Interviewer: The starting design is a nanobody against a GNAT family acetyltransferase from Erysipelothrix, possibly a single domain of it.

Target: MITIQTTTIEQVLPIRHKAMYPDGPITLAQTEDDLHATHYGLFIDQQCLSVITAVDHDDTIQLRKFATLPSLQNQGYGSMLLSHVLSLYNGRIILNARTSKISYYKRFGFRQTNQTFTRNDIDYCIMEVLR

Starting nanobody: EVQLQASGGGFVQPGGSLRLSCAASGSTFSNFAMGWFRQAPGKEREFVSAIGPPRGGRSYYADSVKGRFTISRDNSKNTVYLQMNSLRAEDTATYYCAPSYYVDGRWIAQYWGQGTQVTVSS

Structure prediction before any mutation:
């Protein structure tokens, strides 16, 4: 049974770690915003599979650390989670997309901005949607 | 798992009002978006309204009820409400509340509790 709900940083961190920082310490998966952010998870039979974090910046929601367990990627779980989380917010929603994921996020209504940056040799574009 | 009890139904004349309540038991009610669905005899269950978890708060309505129904929640009481105004005969149905999520343009109930009957008749 699939459930989607808010959850805790303790549930989120292992998923971020395995998917985004597998070769480093789990502290790389933490952010300074985590204490005040809202964390969401997709679960099958109480097992968390996919996570995303929403940070409230007053008039803008930033989605961060969108991760799905590596063995379960490309099966639609991340897309289910993202679709639900986007339905929860009005106004401007932003995220930092890897250049390789721009077309993926466009399917959810995001558009590229002209703000780009490179971090750790990875190119990013800030993308936004008005809801 | 959340256990659900919908209540507040009854008989009402067209143009009248009712307020439905959905009490949930369980430790994680506030973690879910909550939805109202209804089923008339001989018809399939249909979406009525949904409200996000407390920090989201956004509300959704089926076109047939927009402007007449208002969804709200009180997380301190683990309760969701549906205020139904300007009721019509077409609103006659059993009403159900459920933890819900939104995917592919649709609200999906995760599981169901008992419903409450609303009958709108002259």
């Amino acid at each position: 049974m699939i459930t989607i709900q808010t959850t805790t940083i303790e549930q989120v961190l292992p998923i971020r770690h395995k998917a985004m920082y597998p070769d480093g310490p789990i502290t790389l998966a933490q952010t300074e915003d985590d204490l005040h952010a809202t964390h969401y998870g997709l679960f099958i039979d109480q097992q968390c599979l996919s996570v995303i974090t929403a940070v409230d910046h007053d008039d803008t929601i930033q989605l961060r650390k969108f991760a799905t367990l590596p063995s379960l990627q490309n099966q639609g779980y991340g897309s289910m989670l993202l679709s639900h989380v986007l339905s929860l917010y009005n106004g401007r929603i932003i995220l930092n997309a890897r250049t390789s994921k721009i077309s993926y996020y466009k399917r959810f209504g995001f558009r590229q901005t002209n703000q780009t940056f490179t971090r750790n040799d990875i190119d990013y574009c800030i993308m936004e949607v008005l809801r | 798992e959340v256990q659900l009890q919908a209540s507040g139904g009854g008989f009402v004349q067209p143009g009248g009002s009712l307020r439905l309540s959905c009490a949930a038991s369980g430790s994680t009610f506030s973690n879910f978006a909550m939805g109202w669905f209804r089923q008339a005899p001989g018809k399939e269950r249909e979406f009525v309204s949904a409200i996000g978890p407390p920090r989201g708060g956004r509300s959704y309505y089926a076109d047939s009820v927009k402007g007449r129904f208002t969804i709200s929640r009180d997380n301190s009481k683990n309760t969701v409400y549906l205020q139904m105004n300007s009721l019509r005969a077409e609103d006659t149905a059993t009403y159900y509340c459920a933890p819900s999520y939104y995917v592919d343009g649709r609200w999906i109930a995760q599981y169901w509790g008992q419903g409450t009957q609303v009958t709108v008749s002259s």

How does it sit?

Designer: All structures and binding effects here are computed predictions, not measurements. With each chain numbered sequentially, CDR1 lies against the target's first strand at Gln5 and Thr6. CDR3 covers the target helix at Met80, His84 and Ser87, while CDR2 reaches target Leu88 and the following loop at Tyr89 and Asn90.

Interviewer: What does Pro54Val do in CDR2?

Designer: The calculation strongly favors it, and it becomes the baseline. Pro54 has no consistent contact, whereas valine grazes target Tyr40, Leu88 and Tyr89. Binder Arg58 loses a hydrogen bond to the target's Tyr89 backbone. Such light contacts hardly explain the gain, though valine may suit this hydrophobic patch while freeing the loop from proline's constraint.

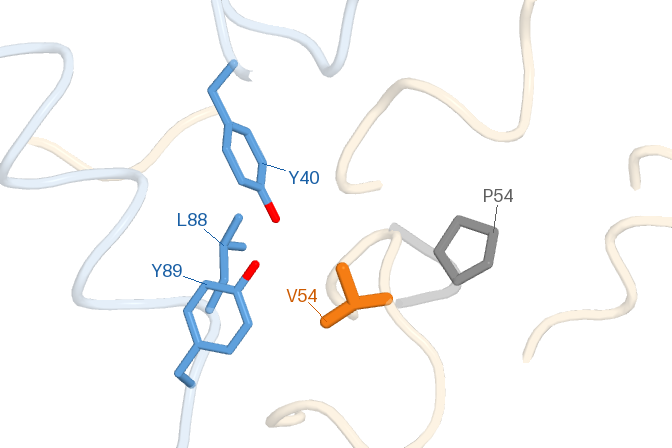
Pro54Val near target Tyr40, Leu88 and Tyr89, with the old side chain gray, the new one orange and target residues blue. Throughout, dashed lines are the polar contacts of just the one model drawn; the text counts only contacts that most of the models share.

Interviewer: And Gly56Asn, in the same loop?

Designer: It is strongly disfavored. Gly56 only brushes target Asn90, yet with asparagine no reliable binding arrangement emerges. The loop may need glycine's backbone freedom or lack of bulk.

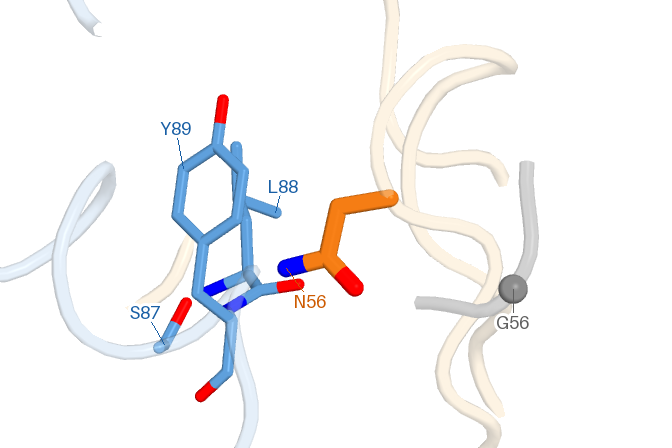
Gly56Asn laid onto the baseline pose, beside target Ser87, Leu88 and Tyr89.

Interviewer: What about Gly56Tyr?

Designer: The calculation disfavors that heavily too, and cannot place the nanobody with confidence. An aromatic ring does no more than a small polar group to replace glycine, suggesting that having a side chain is itself the difficulty.

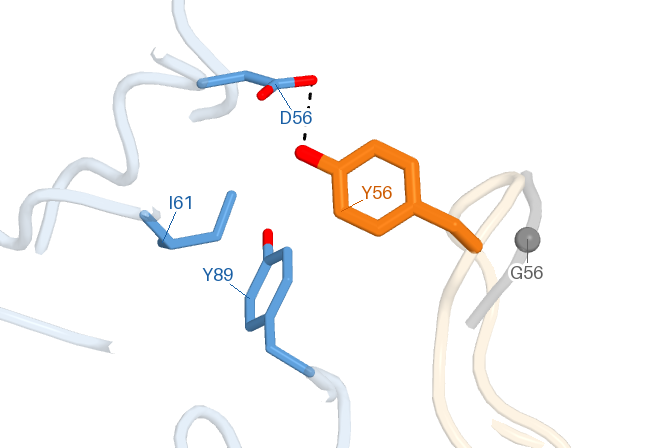
Gly56Tyr with target Asp56, Ile61 and Tyr89.

Interviewer: How does Ala33Pro fare in CDR1?

Designer: It is disfavored by a wide margin. Ala33 lightly meets target His84 and Leu88, and the proline design has no dependable pose. Proline restricts the backbone and removes its amide hydrogen, which could distort the end of CDR1.

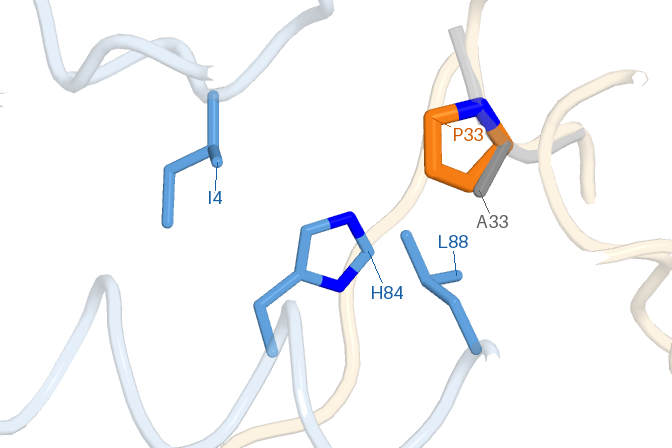
Ala33Pro laid onto the baseline pose, near target Ile4, His84 and Leu88.

Interviewer: And Asn31Gly, also in CDR1?

Designer: The calculation is essentially indifferent, so Asn31 stays. Glycine gives up asparagine's packing and side-chain hydrogen bond with target Thr6, but keeps the bond between their backbones. That backbone pairing is probably the useful part.

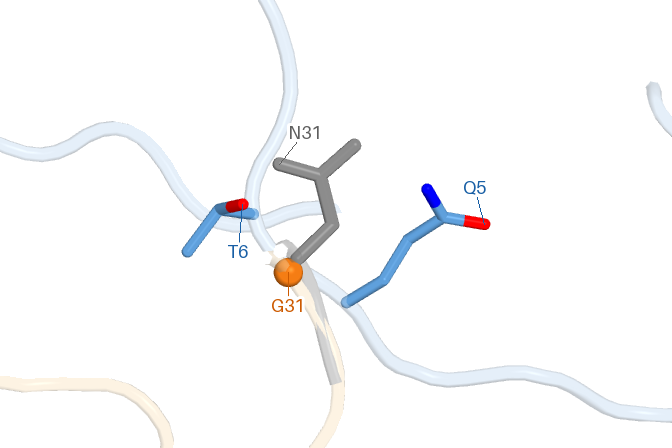
Asn31Gly beside target Gln5 and Thr6.

Interviewer: What happens with Arg58Glu in CDR2?

Designer: It is strongly disfavored, with no trustworthy pose. Arg58 rests against target Tyr89 and Asn90 and hydrogen-bonds to the latter. It also lies near the positive target Arg131, so a negative charge might seem attractive, but arginine's reach and bonding apparently count for more.

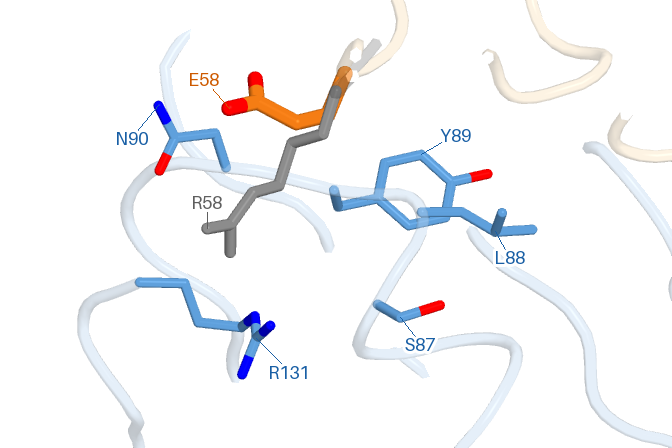
Arg58Glu with target Ser87, Leu88, Tyr89, Asn90 and Arg131.

Interviewer: How about Ser30Met + Tyr102Leu, in CDR1 and CDR3?

Designer: The pair is heavily disfavored. Methionine, like serine, only skims target Thr6. Leu102 still lies against target Ser87 and keeps one hydrogen bond to His84, but the backbone-to-backbone bond with His84 disappears, as does binder Val103's packing on target Met80. CDR3 may sit less well on the helix, though neither mutation can be blamed separately.

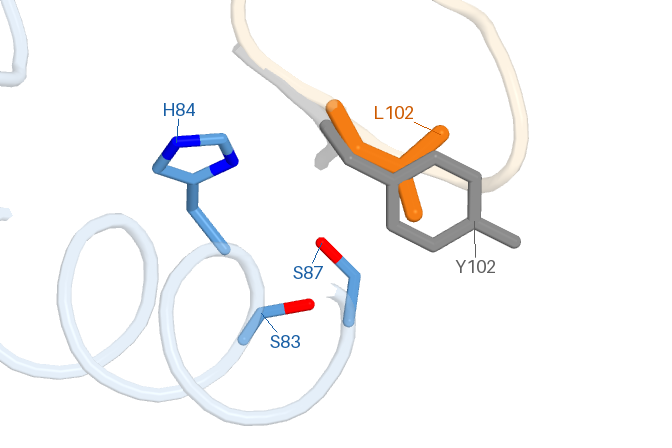
Tyr102Leu beside target Ser83, His84 and Ser87.

Interviewer: What does Pro53Tyr do in CDR2?

Designer: The calculation disfavors it. Pro53 nestles against target Leu88, while tyrosine lies against target Thr6 instead. Trading a compact hydrophobic contact on the helix for one on a polar strand residue seems a poor exchange.

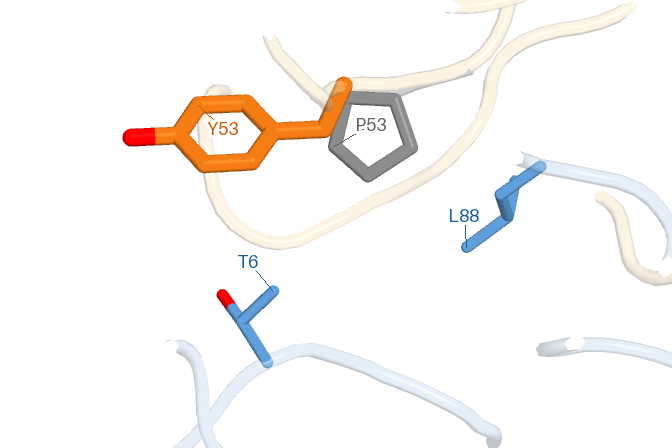
Pro53Tyr with target Thr6 and Leu88.

Interviewer: And Gly56Leu?

Designer: It is strongly disfavored. Leucine packs against target Tyr89, and binder Arg55 gains a hydrogen bond to target Thr38, while binder Gln110 loses contact with target Thr3. Changes that far apart suggest the nanobody shifts to accommodate the side chain, at a cost the new contacts do not repay.

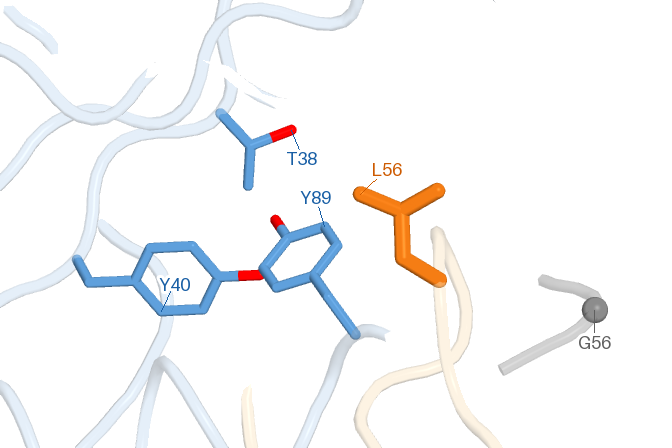
Gly56Leu near target Thr38, Tyr40 and Tyr89, with the old binder laid onto the new pose.

Interviewer: What about Phe32Tyr + Tyr111Arg, in CDR1 and CDR3?

Designer: The calculation finds little difference, and the baseline stands. Tyr32 keeps phenylalanine's packing on target Gln5 and adds a hydrogen bond to it. Arg111 gives up tyrosine's contact with target Met1 and only grazes Thr3. The effects could cancel, or both could be small.

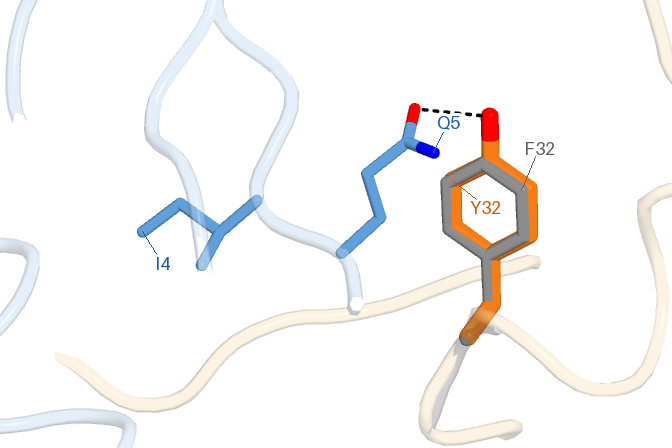
Phe32Tyr beside target Ile4 and Gln5.

Interviewer: How does Gly52Ser fare in CDR2?

Designer: It is favored and joins Val54 in the baseline. Glycine hardly reaches target Leu88, but serine packs against it and hydrogen-bonds to its backbone. Binder Gly56 also gains a backbone hydrogen bond to target Asn90, although binder Tyr111 leaves target Met1. A small hydroxyl plausibly suits the helix end, where backbone carbonyls lack partners.

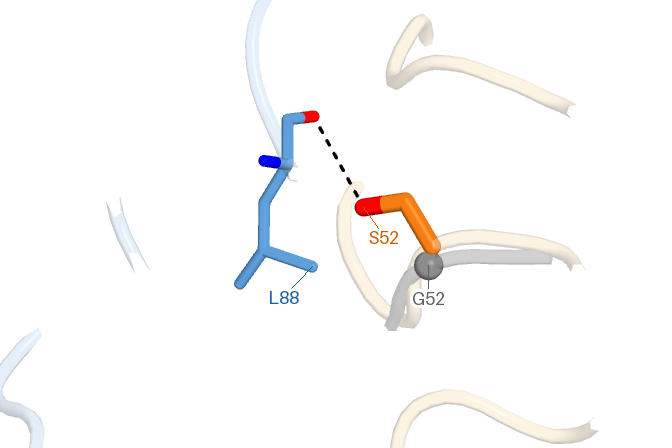
Gly52Ser beside target Leu88.

Interviewer: And Arg58Leu on that baseline?

Designer: The calculation strongly disfavors it and settles on no convincing pose. Here Arg58 pairs its backbone with target Leu88 and lies along Tyr89 and Asn90. Leucine, like glutamate, would remove the repulsion from target Arg131, so both results point to a need for arginine's long, polar-tipped side chain.

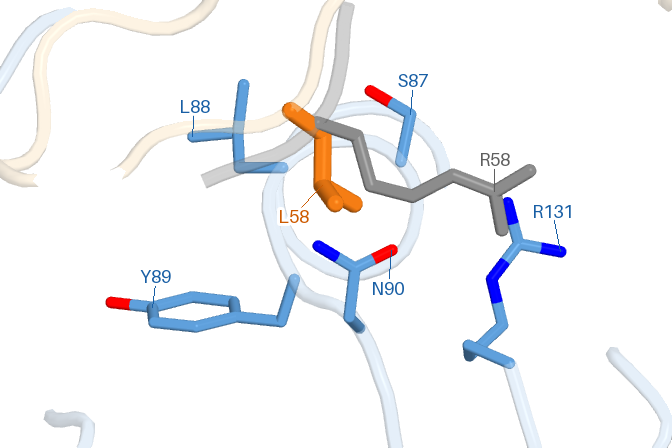
Arg58Leu laid onto the baseline pose, with target Ser87, Leu88, Tyr89, Asn90 and Arg131.

Interviewer: What does Val54Gly do?

Designer: It is sharply disfavored. Val54 now packs against target Tyr89, and with glycine the predicted arrangement becomes uncertain. Merely being rid of proline therefore seems insufficient, and valine's branched, hydrophobic side chain probably contributes.

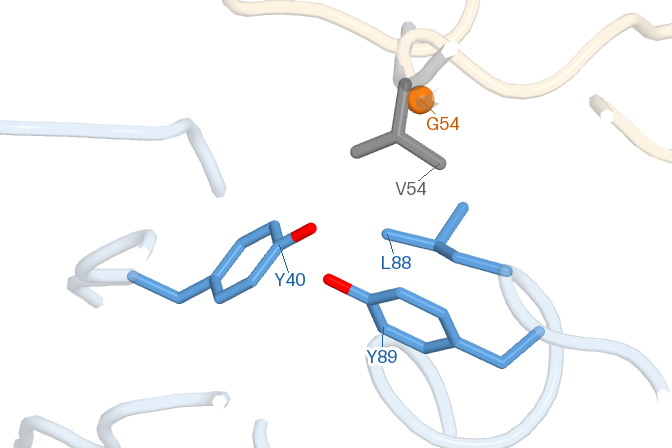
Val54Gly near target Tyr40, Leu88 and Tyr89.

Interviewer: What about Gly56Leu with Ser52 in place?

Designer: Again it is strongly disfavored, this time without a credible pose. Leucine may disturb the loop shape that lets the Gly56 backbone bond to target Asn90, consistent with the other substitutions there.

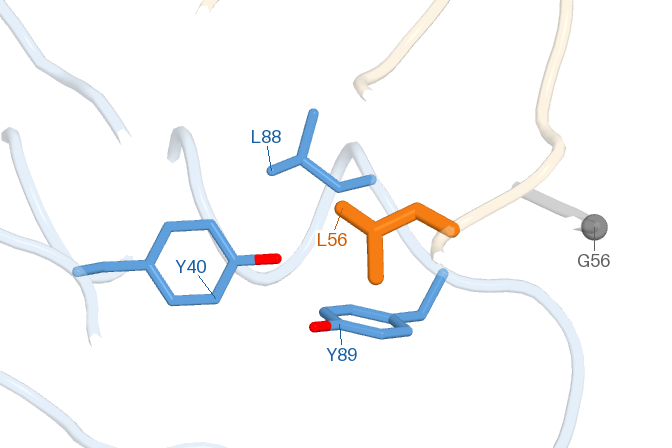
Gly56Leu laid onto the baseline pose, near target Tyr40, Leu88 and Tyr89.

Interviewer: And Val103Ala + Gln110Ser in CDR3?

Designer: The calculation favors the pair, and both carry forward. Val103 has no persistent contact in this baseline, whereas alanine packs against target Met80. Ser110 keeps glutamine's hydrogen bond to the target's Ile2 backbone and rests on Thr3 instead of Met1. Binder Phe32 also gains target Thr3, and binder Tyr111 regains target Met1. Smaller side chains may let CDR3 settle closer, but the credit cannot be divided.

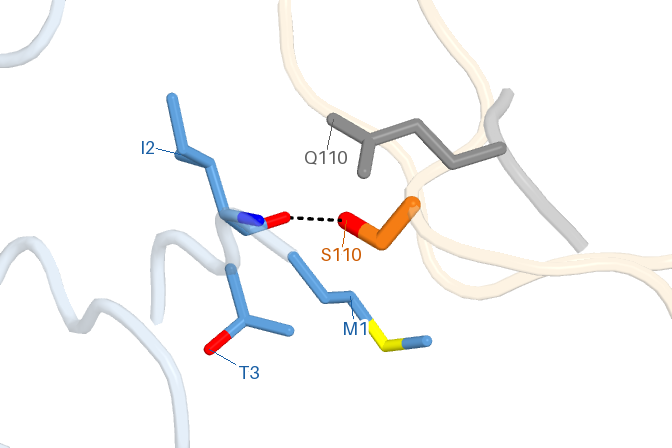
Gln110Ser beside target Met1, Ile2 and Thr3.

Interviewer: Which design is best overall?

Designer: The one carrying Gly52Ser + Pro54Val + Val103Ala + Gln110Ser. It is strongly favored over the start, with a confidently predicted interface.

Final nanobody: EVQLQASGGGFVQPGGSLRLSCAASGSTFSNFAMGWFRQAPGKEREFVSAISPVRGGRSYYADSVKGRFTISRDNSKNTVYLQMNSLRAEDTATYYCAPSYYADGRWIASYWGQGTQVTVSS

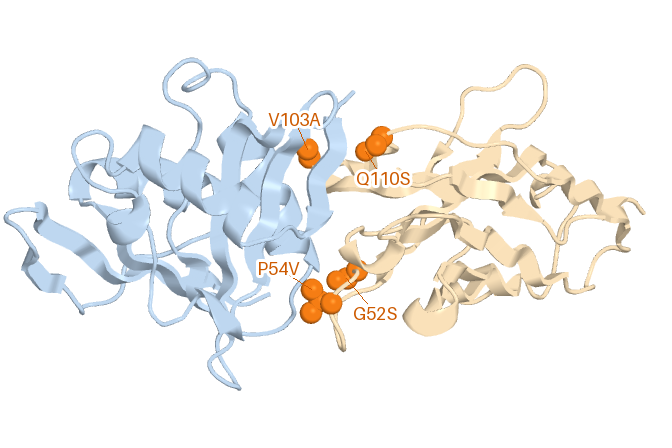
The final complex, with the target pale blue, the binder pale orange and side chains that differ from the start as orange spheres.

Interviewer: So what does this target want from a binder?

Designer: The predictions favor a close CDR2 fit around target Leu88, Tyr89 and Asn90. That means a small hydrogen-bonding serine at binder position 52, compact proline at 53, hydrophobic valine at 54, glycine at 56 and long, polar arginine at 58.

Along the target helix, the modelled interface keeps binder aromatics: Tyr101 on Met80 and His84, Trp107 on His84, and Tyr60 and Tyr102 on Ser87, with Tyr102 also bonding to His84. Small residues at binder positions 103 and 110 are favored together. The target's first strand offers backbone hydrogen bonds to binder positions 31 and 110, and the side chain at 31 appears dispensable.

In the binder, the predictions argue against side chains at 56, proline at 33, a bulky ring at 53, stripping 54 to glycine, combining Ser30Met + Tyr102Leu, and replacing Arg58 just to relieve a nearby like charge.